# Designing a minibinder against a DUF4286 protein

A leucine sits among charged residues on one helix of the target, a DUF4286 domain-containing protein from an Acidobacteriota bacterium. The binder lies across this helix and a nearby strand. All structures and binding outcomes here come from computation, not measurement.

Target: MLVYEVTVCLQYADEEAFRGFMTEAHIPDIVATGCFDQVSFQRLGEKHFRTQYQALHQEDLDRYLTQHAPQFREDFLKHFPGETEVERQVWTIEQSWS

Starting binder, a loop followed by two helices: NNSSYRRRNGEYTIEQLIRMIMSLIRNIMRRAEKRQQEQDPERRRQSLATDADDIELLMAFMIELRELLQQ

Substitutions are always in the binder. Each variant is compared with the baseline, the best design so far, and is carried forward only if it replaces that baseline.

## Variant 1

Problem: What do p.Tyr5Trp in the loop and p.Asp53Asn in helix 2 do together?

Solution: They are predicted to impair binding greatly. Baseline Tyr5 touches target Pro70 and hydrogen-bonds to Glu74, while Asp53 forms a salt bridge with Arg73. The variant cannot be placed reliably. Losing the hydroxyl, the charge or both may be responsible.

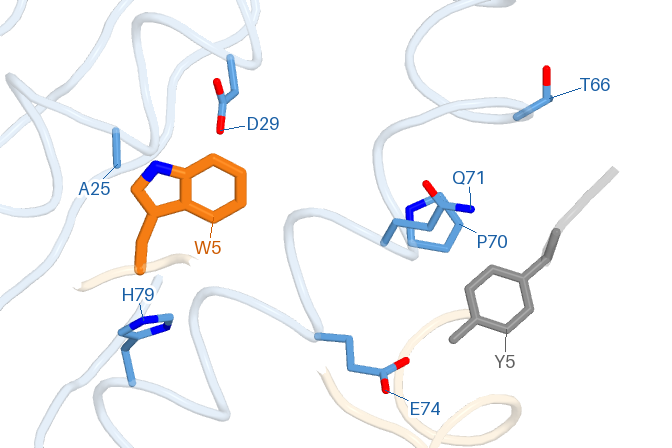
p.Tyr5Trp overlaid on the baseline pose near target Pro70 and Glu74, with the old side chain gray, the new orange and target residues blue. Dashes in these pictures mark polar contacts in a single prediction; a bond that most other predictions lack is treated as absent in the text.

## Variant 2

Problem: How does p.Leu24Met in helix 1 fare with p.Phe61His in helix 2?

Solution: The pair comes out far behind in the prediction. Both original residues pack against target Leu77, and Phe61 also against Glu74. No dependable pose remains. Flexible methionine or polar histidine may suit the leucine less well, but their effects are not separated.

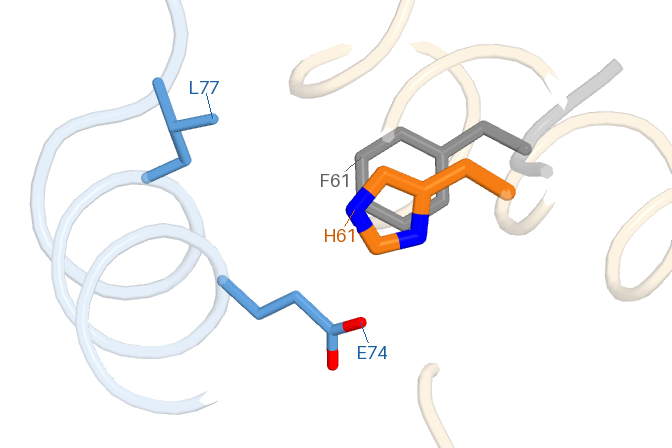
p.Phe61His beside target Glu74 and Leu77.

## Variant 3

Problem: Does p.Thr13Ser in the loop matter?

Solution: Predicted binding is essentially unchanged. Neither residue holds a steady contact with the target, so the lost methyl group seems dispensable. Thr13 stays.

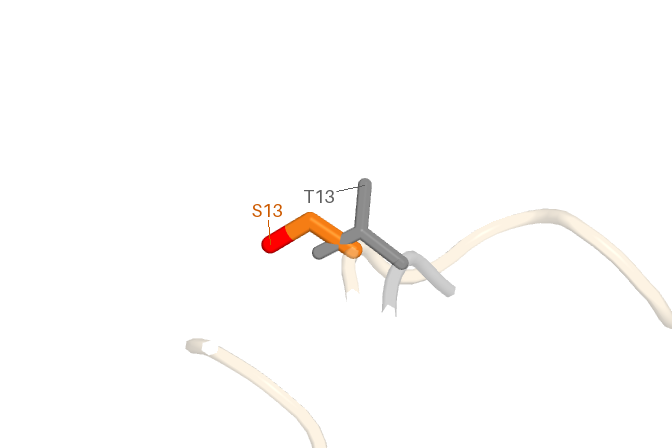
p.Thr13Ser, with no target residue close enough to draw.

## Variant 4

Problem: What follows from p.Leu57Ala in helix 2?

Solution: It is expected to reduce affinity. Leu57 lies against target Arg73 and Glu74, whose carbon stems offer nonpolar surface. Alanine is probably too short to cover them, and the pose becomes uncertain.

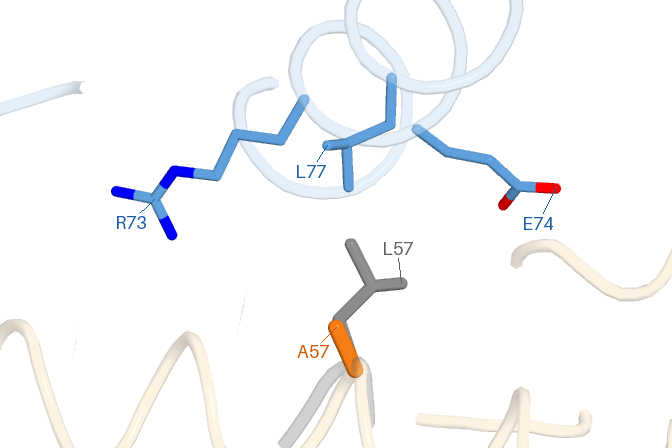
p.Leu57Ala near target Arg73, Glu74 and Leu77.

## Variant 5

Problem: What is the effect of p.Arg19Met in helix 1?

Solution: The prediction is about level. Methionine rests on target Pro81 as arginine does, suggesting that this contact needs a carbon chain more than a charge. Binder Phe61 also loses touch with target Leu77. Arg19 stays.

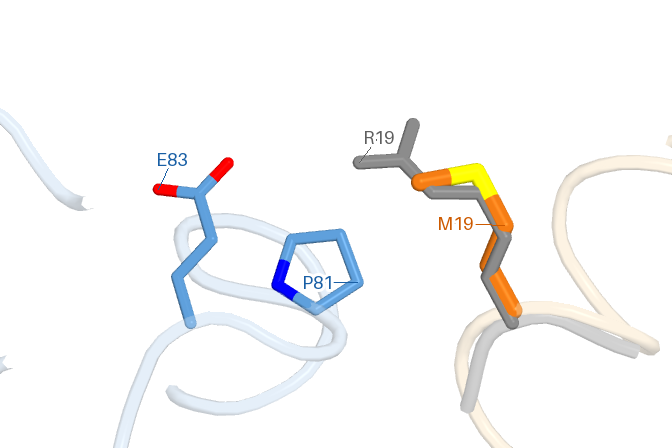
p.Arg19Met near target Pro81 and Glu83.

## Variant 6

Problem: How do p.Leu24Tyr and p.Leu57Val, one on each helix, fare?

Solution: The predicted effect is strongly negative. The original leucines cover target Leu77, Arg73 and Glu74, and the variant has no reliable placement. Tyrosine may crowd the interface, or valine may fall short, as alanine seems to.

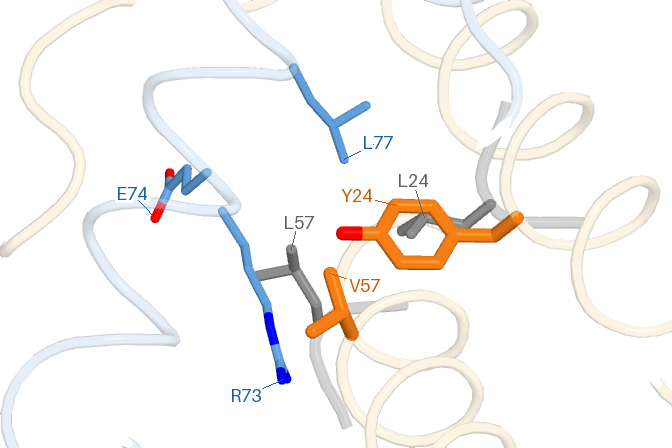
p.Leu57Val and p.Leu24Tyr near target Arg73, Glu74 and Leu77.

## Variant 7

Problem: What happens with p.Asp53Glu and p.Asp54Tyr in helix 2?

Solution: They are predicted to impair binding. The baseline aspartates form salt bridges with target Arg73 and Arg88, respectively. Glutamate shifts one charge outward and tyrosine removes the other; either could explain why the pose is now uncertain.

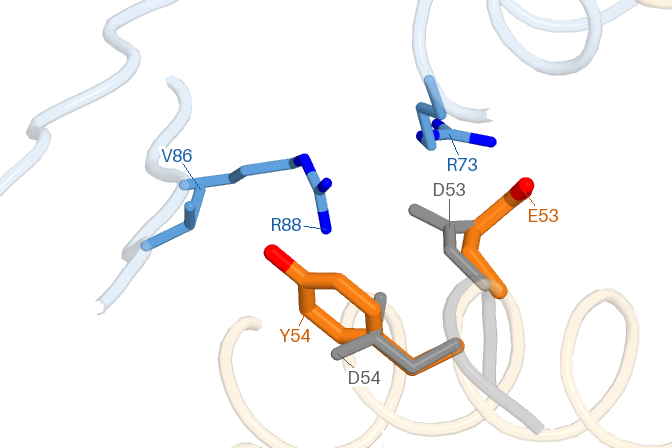
p.Asp54Tyr and p.Asp53Glu overlaid on the baseline pose near target Arg73, Val86 and Arg88.

## Variant 8

Problem: How does p.Tyr12Arg in the loop compare?

Solution: It comes out behind in the prediction. Tyr12 hydrogen-bonds to target Glu74 and packs against both it and Lys78. Arginine gives no trustworthy pose, perhaps because it lacks the ring and brings positive charge near the lysine.

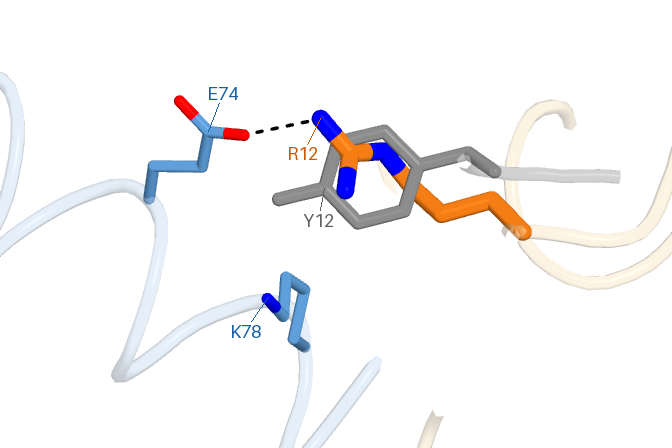
p.Tyr12Arg beside target Glu74 and Lys78.

## Variant 9

Problem: What does p.Tyr12Phe do alongside p.Met20Arg, p.Leu24Ile and p.Lys34Met in helix 1?

Solution: The set is expected to reduce affinity. It removes the hydroxyl that bonds to target Glu74, alters Met20 and Leu24 against Leu77, and deletes the charge paired with Glu87. The pose is unresolved, and no single substitution can be blamed.

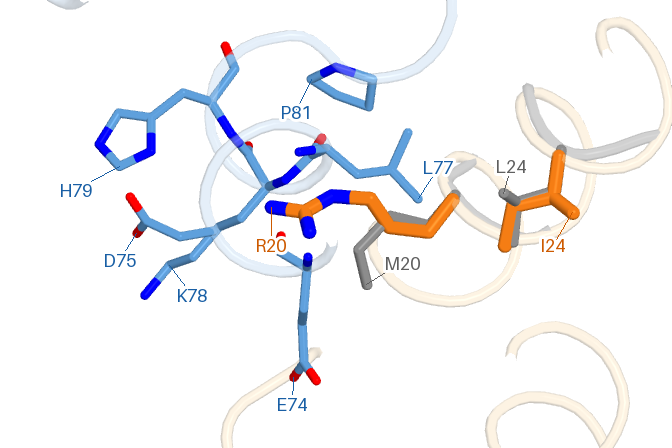
p.Met20Arg and p.Leu24Ile overlaid on the baseline pose near target Leu77, Lys78 and Pro81.

## Variant 10

Problem: What results from p.Met20Ser in helix 1?

Solution: The predicted effect is negative. Met20 packs against target Leu77, whereas the variant cannot be positioned with confidence. Small, polar serine probably covers that hydrophobic surface poorly.

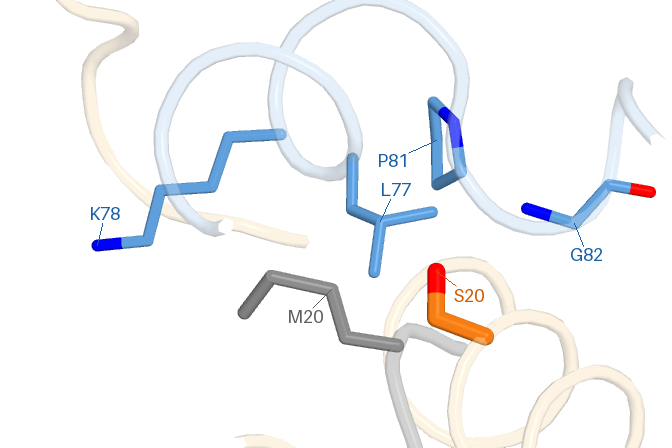
p.Met20Ser near target Leu77, Lys78 and Pro81.

## Variant 11

Problem: How do the loop substitutions p.Ser4Ala and p.Arg6Glu fare?

Solution: They are predicted to improve binding, and become part of the baseline. Ser4 only grazes target Thr66 and Gln67, as Arg6 does Gln71. Neither replacement makes steady contact, and binder Tyr5 leaves target Pro70. The contacts do not explain the gain.

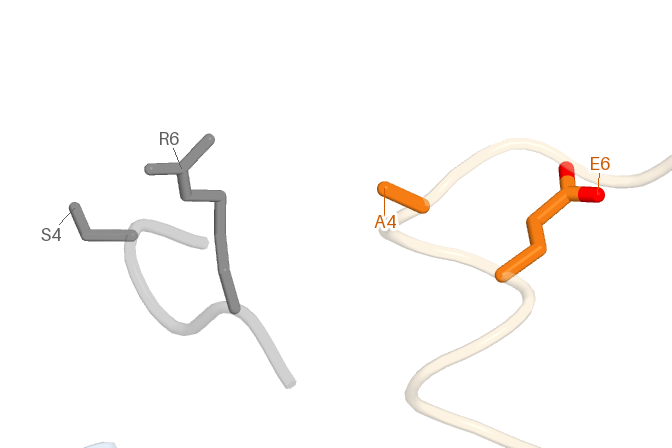
p.Ser4Ala and p.Arg6Glu, with the old binder overlaid on the new pose and no target residue close enough to draw.

## Variant 12

Problem: What does p.Phe61Leu in helix 2 do?

Solution: It is expected to enhance affinity, and is carried forward. Phenylalanine packs against target Glu74 and Leu77; leucine merely brushes Leu77. Meanwhile, binder Tyr5 gains target Pro70 and Gln71, Met20 gains Lys78, and Leu57 loses Arg73. A smaller side chain that remains hydrophobic may let the binder settle better.

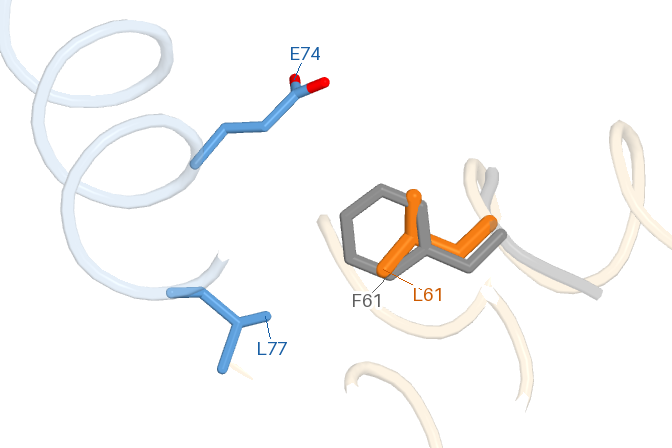
p.Phe61Leu beside target Glu74 and Leu77.

## Variant 13

Problem: Does p.Pro41Glu in helix 2 make a difference?

Solution: It comes out ahead in the prediction and joins the baseline. Neither residue steadily touches the target. Glutamate may favor the helix, though the contacts offer no explanation.

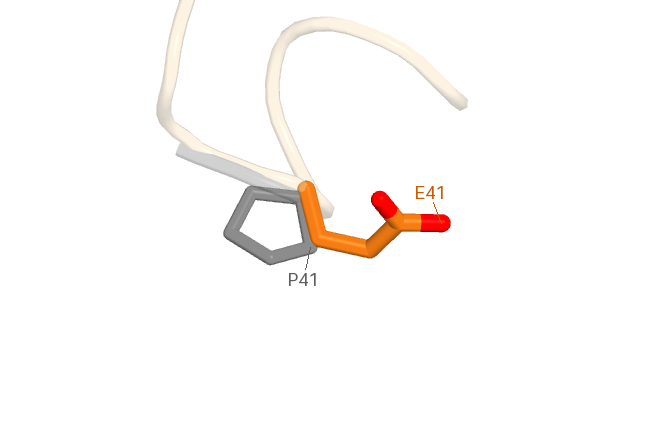
p.Pro41Glu, with no target residue close enough to draw.

## Variant 14

Problem: What about p.Ala49Gln with p.Glu64Asp, both in helix 2?

Solution: The predicted effect is positive, so both are kept. Neither position has a lasting target contact before or after, leaving the cause unknown.

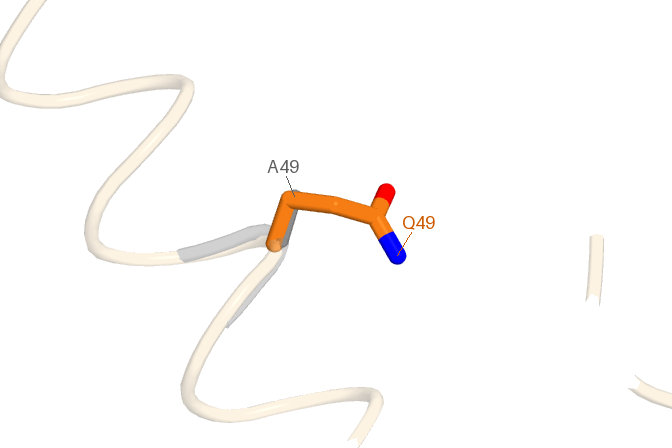
p.Ala49Gln, with no target residue close enough to draw.

## Variant 15

Problem: How do p.Arg8His in the loop, p.Glu33Arg in helix 1, and p.Arg43Val and p.Glu56Ala in helix 2 fare together?

Solution: The group is predicted to improve binding and enters the baseline. Arg43's light touch on target Trp91 disappears; the other positions have no steady contact either way. Binder Arg30 loses its salt bridge to target Glu85, and binder Asp64 approaches the like-charged Glu74. None of this accounts for the gain.

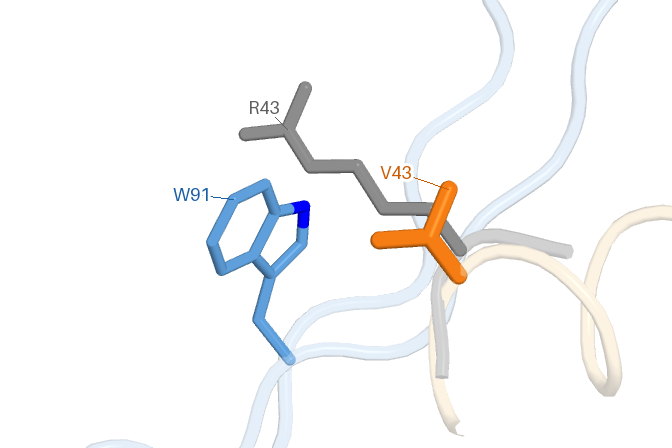
p.Arg43Val near target Trp91.

## Variant 16

Problem: What does p.Asn1Gly at the loop's tip change?

Solution: Expected affinity stays about the same. Asn1 rests against target Gln67 and glycine does not, so that contact seems to contribute little. Asn1 stays.

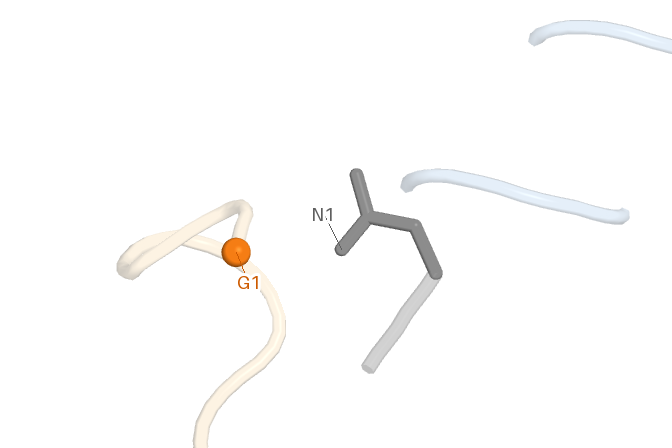
p.Asn1Gly, with the old binder overlaid on the new pose and no target residue close enough to draw.

## What the predictions favor

The best design is variant 15, which carries the substitutions of variants 11 through 15. It is predicted to bind far better than the start, with a confidently modelled interface.

Final binder: NNSAYERHNGEYTIEQLIRMIMSLIRNIMRRARKRQQEQDEEVRRQSLQTDADDIALLMALMIDLRELLQQ

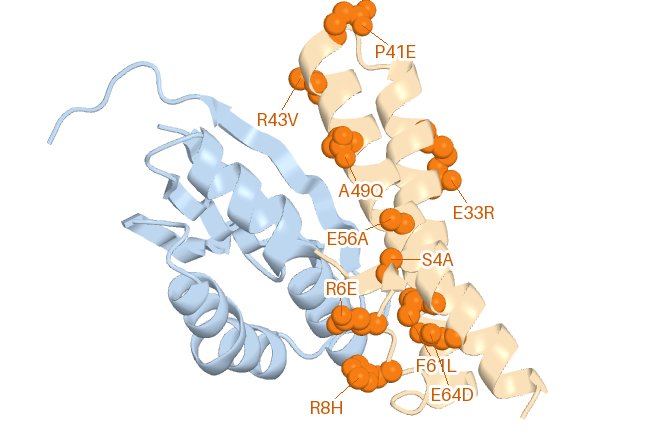
The final complex, with the target pale blue, the binder pale orange and side chains differing from the start as orange spheres.

The predictions favor hydrophobic cover for target Leu77 from binder Met20, Leu24 and Leu57, with leucine preferred to phenylalanine at 61. Binder Tyr12 supplies a ring and a hydroxyl at target Glu74, while position 19 accepts either long side chain tried against Pro81.

Around this patch, the modelled interface pairs opposite charges. Binder Asp53 and Asp54 meet target Arg73 and Arg88; binder Arg7 meets Glu74, Arg26 meets Glu83, and Arg30 and Lys34 meet Glu87. Binder Ser23, Asn27, Arg30, Arg31, Gln46 and Thr50 hydrogen-bond to the target backbone between Gly82 and Val90, though most of these go untested.

The predictions argue against alanine at 57, serine at 20 and arginine at 12. Changing 24, 53 or 54 also looks risky, although the evidence comes only from combined substitutions. They favor preserving this core while varying its edges and positions away from the target.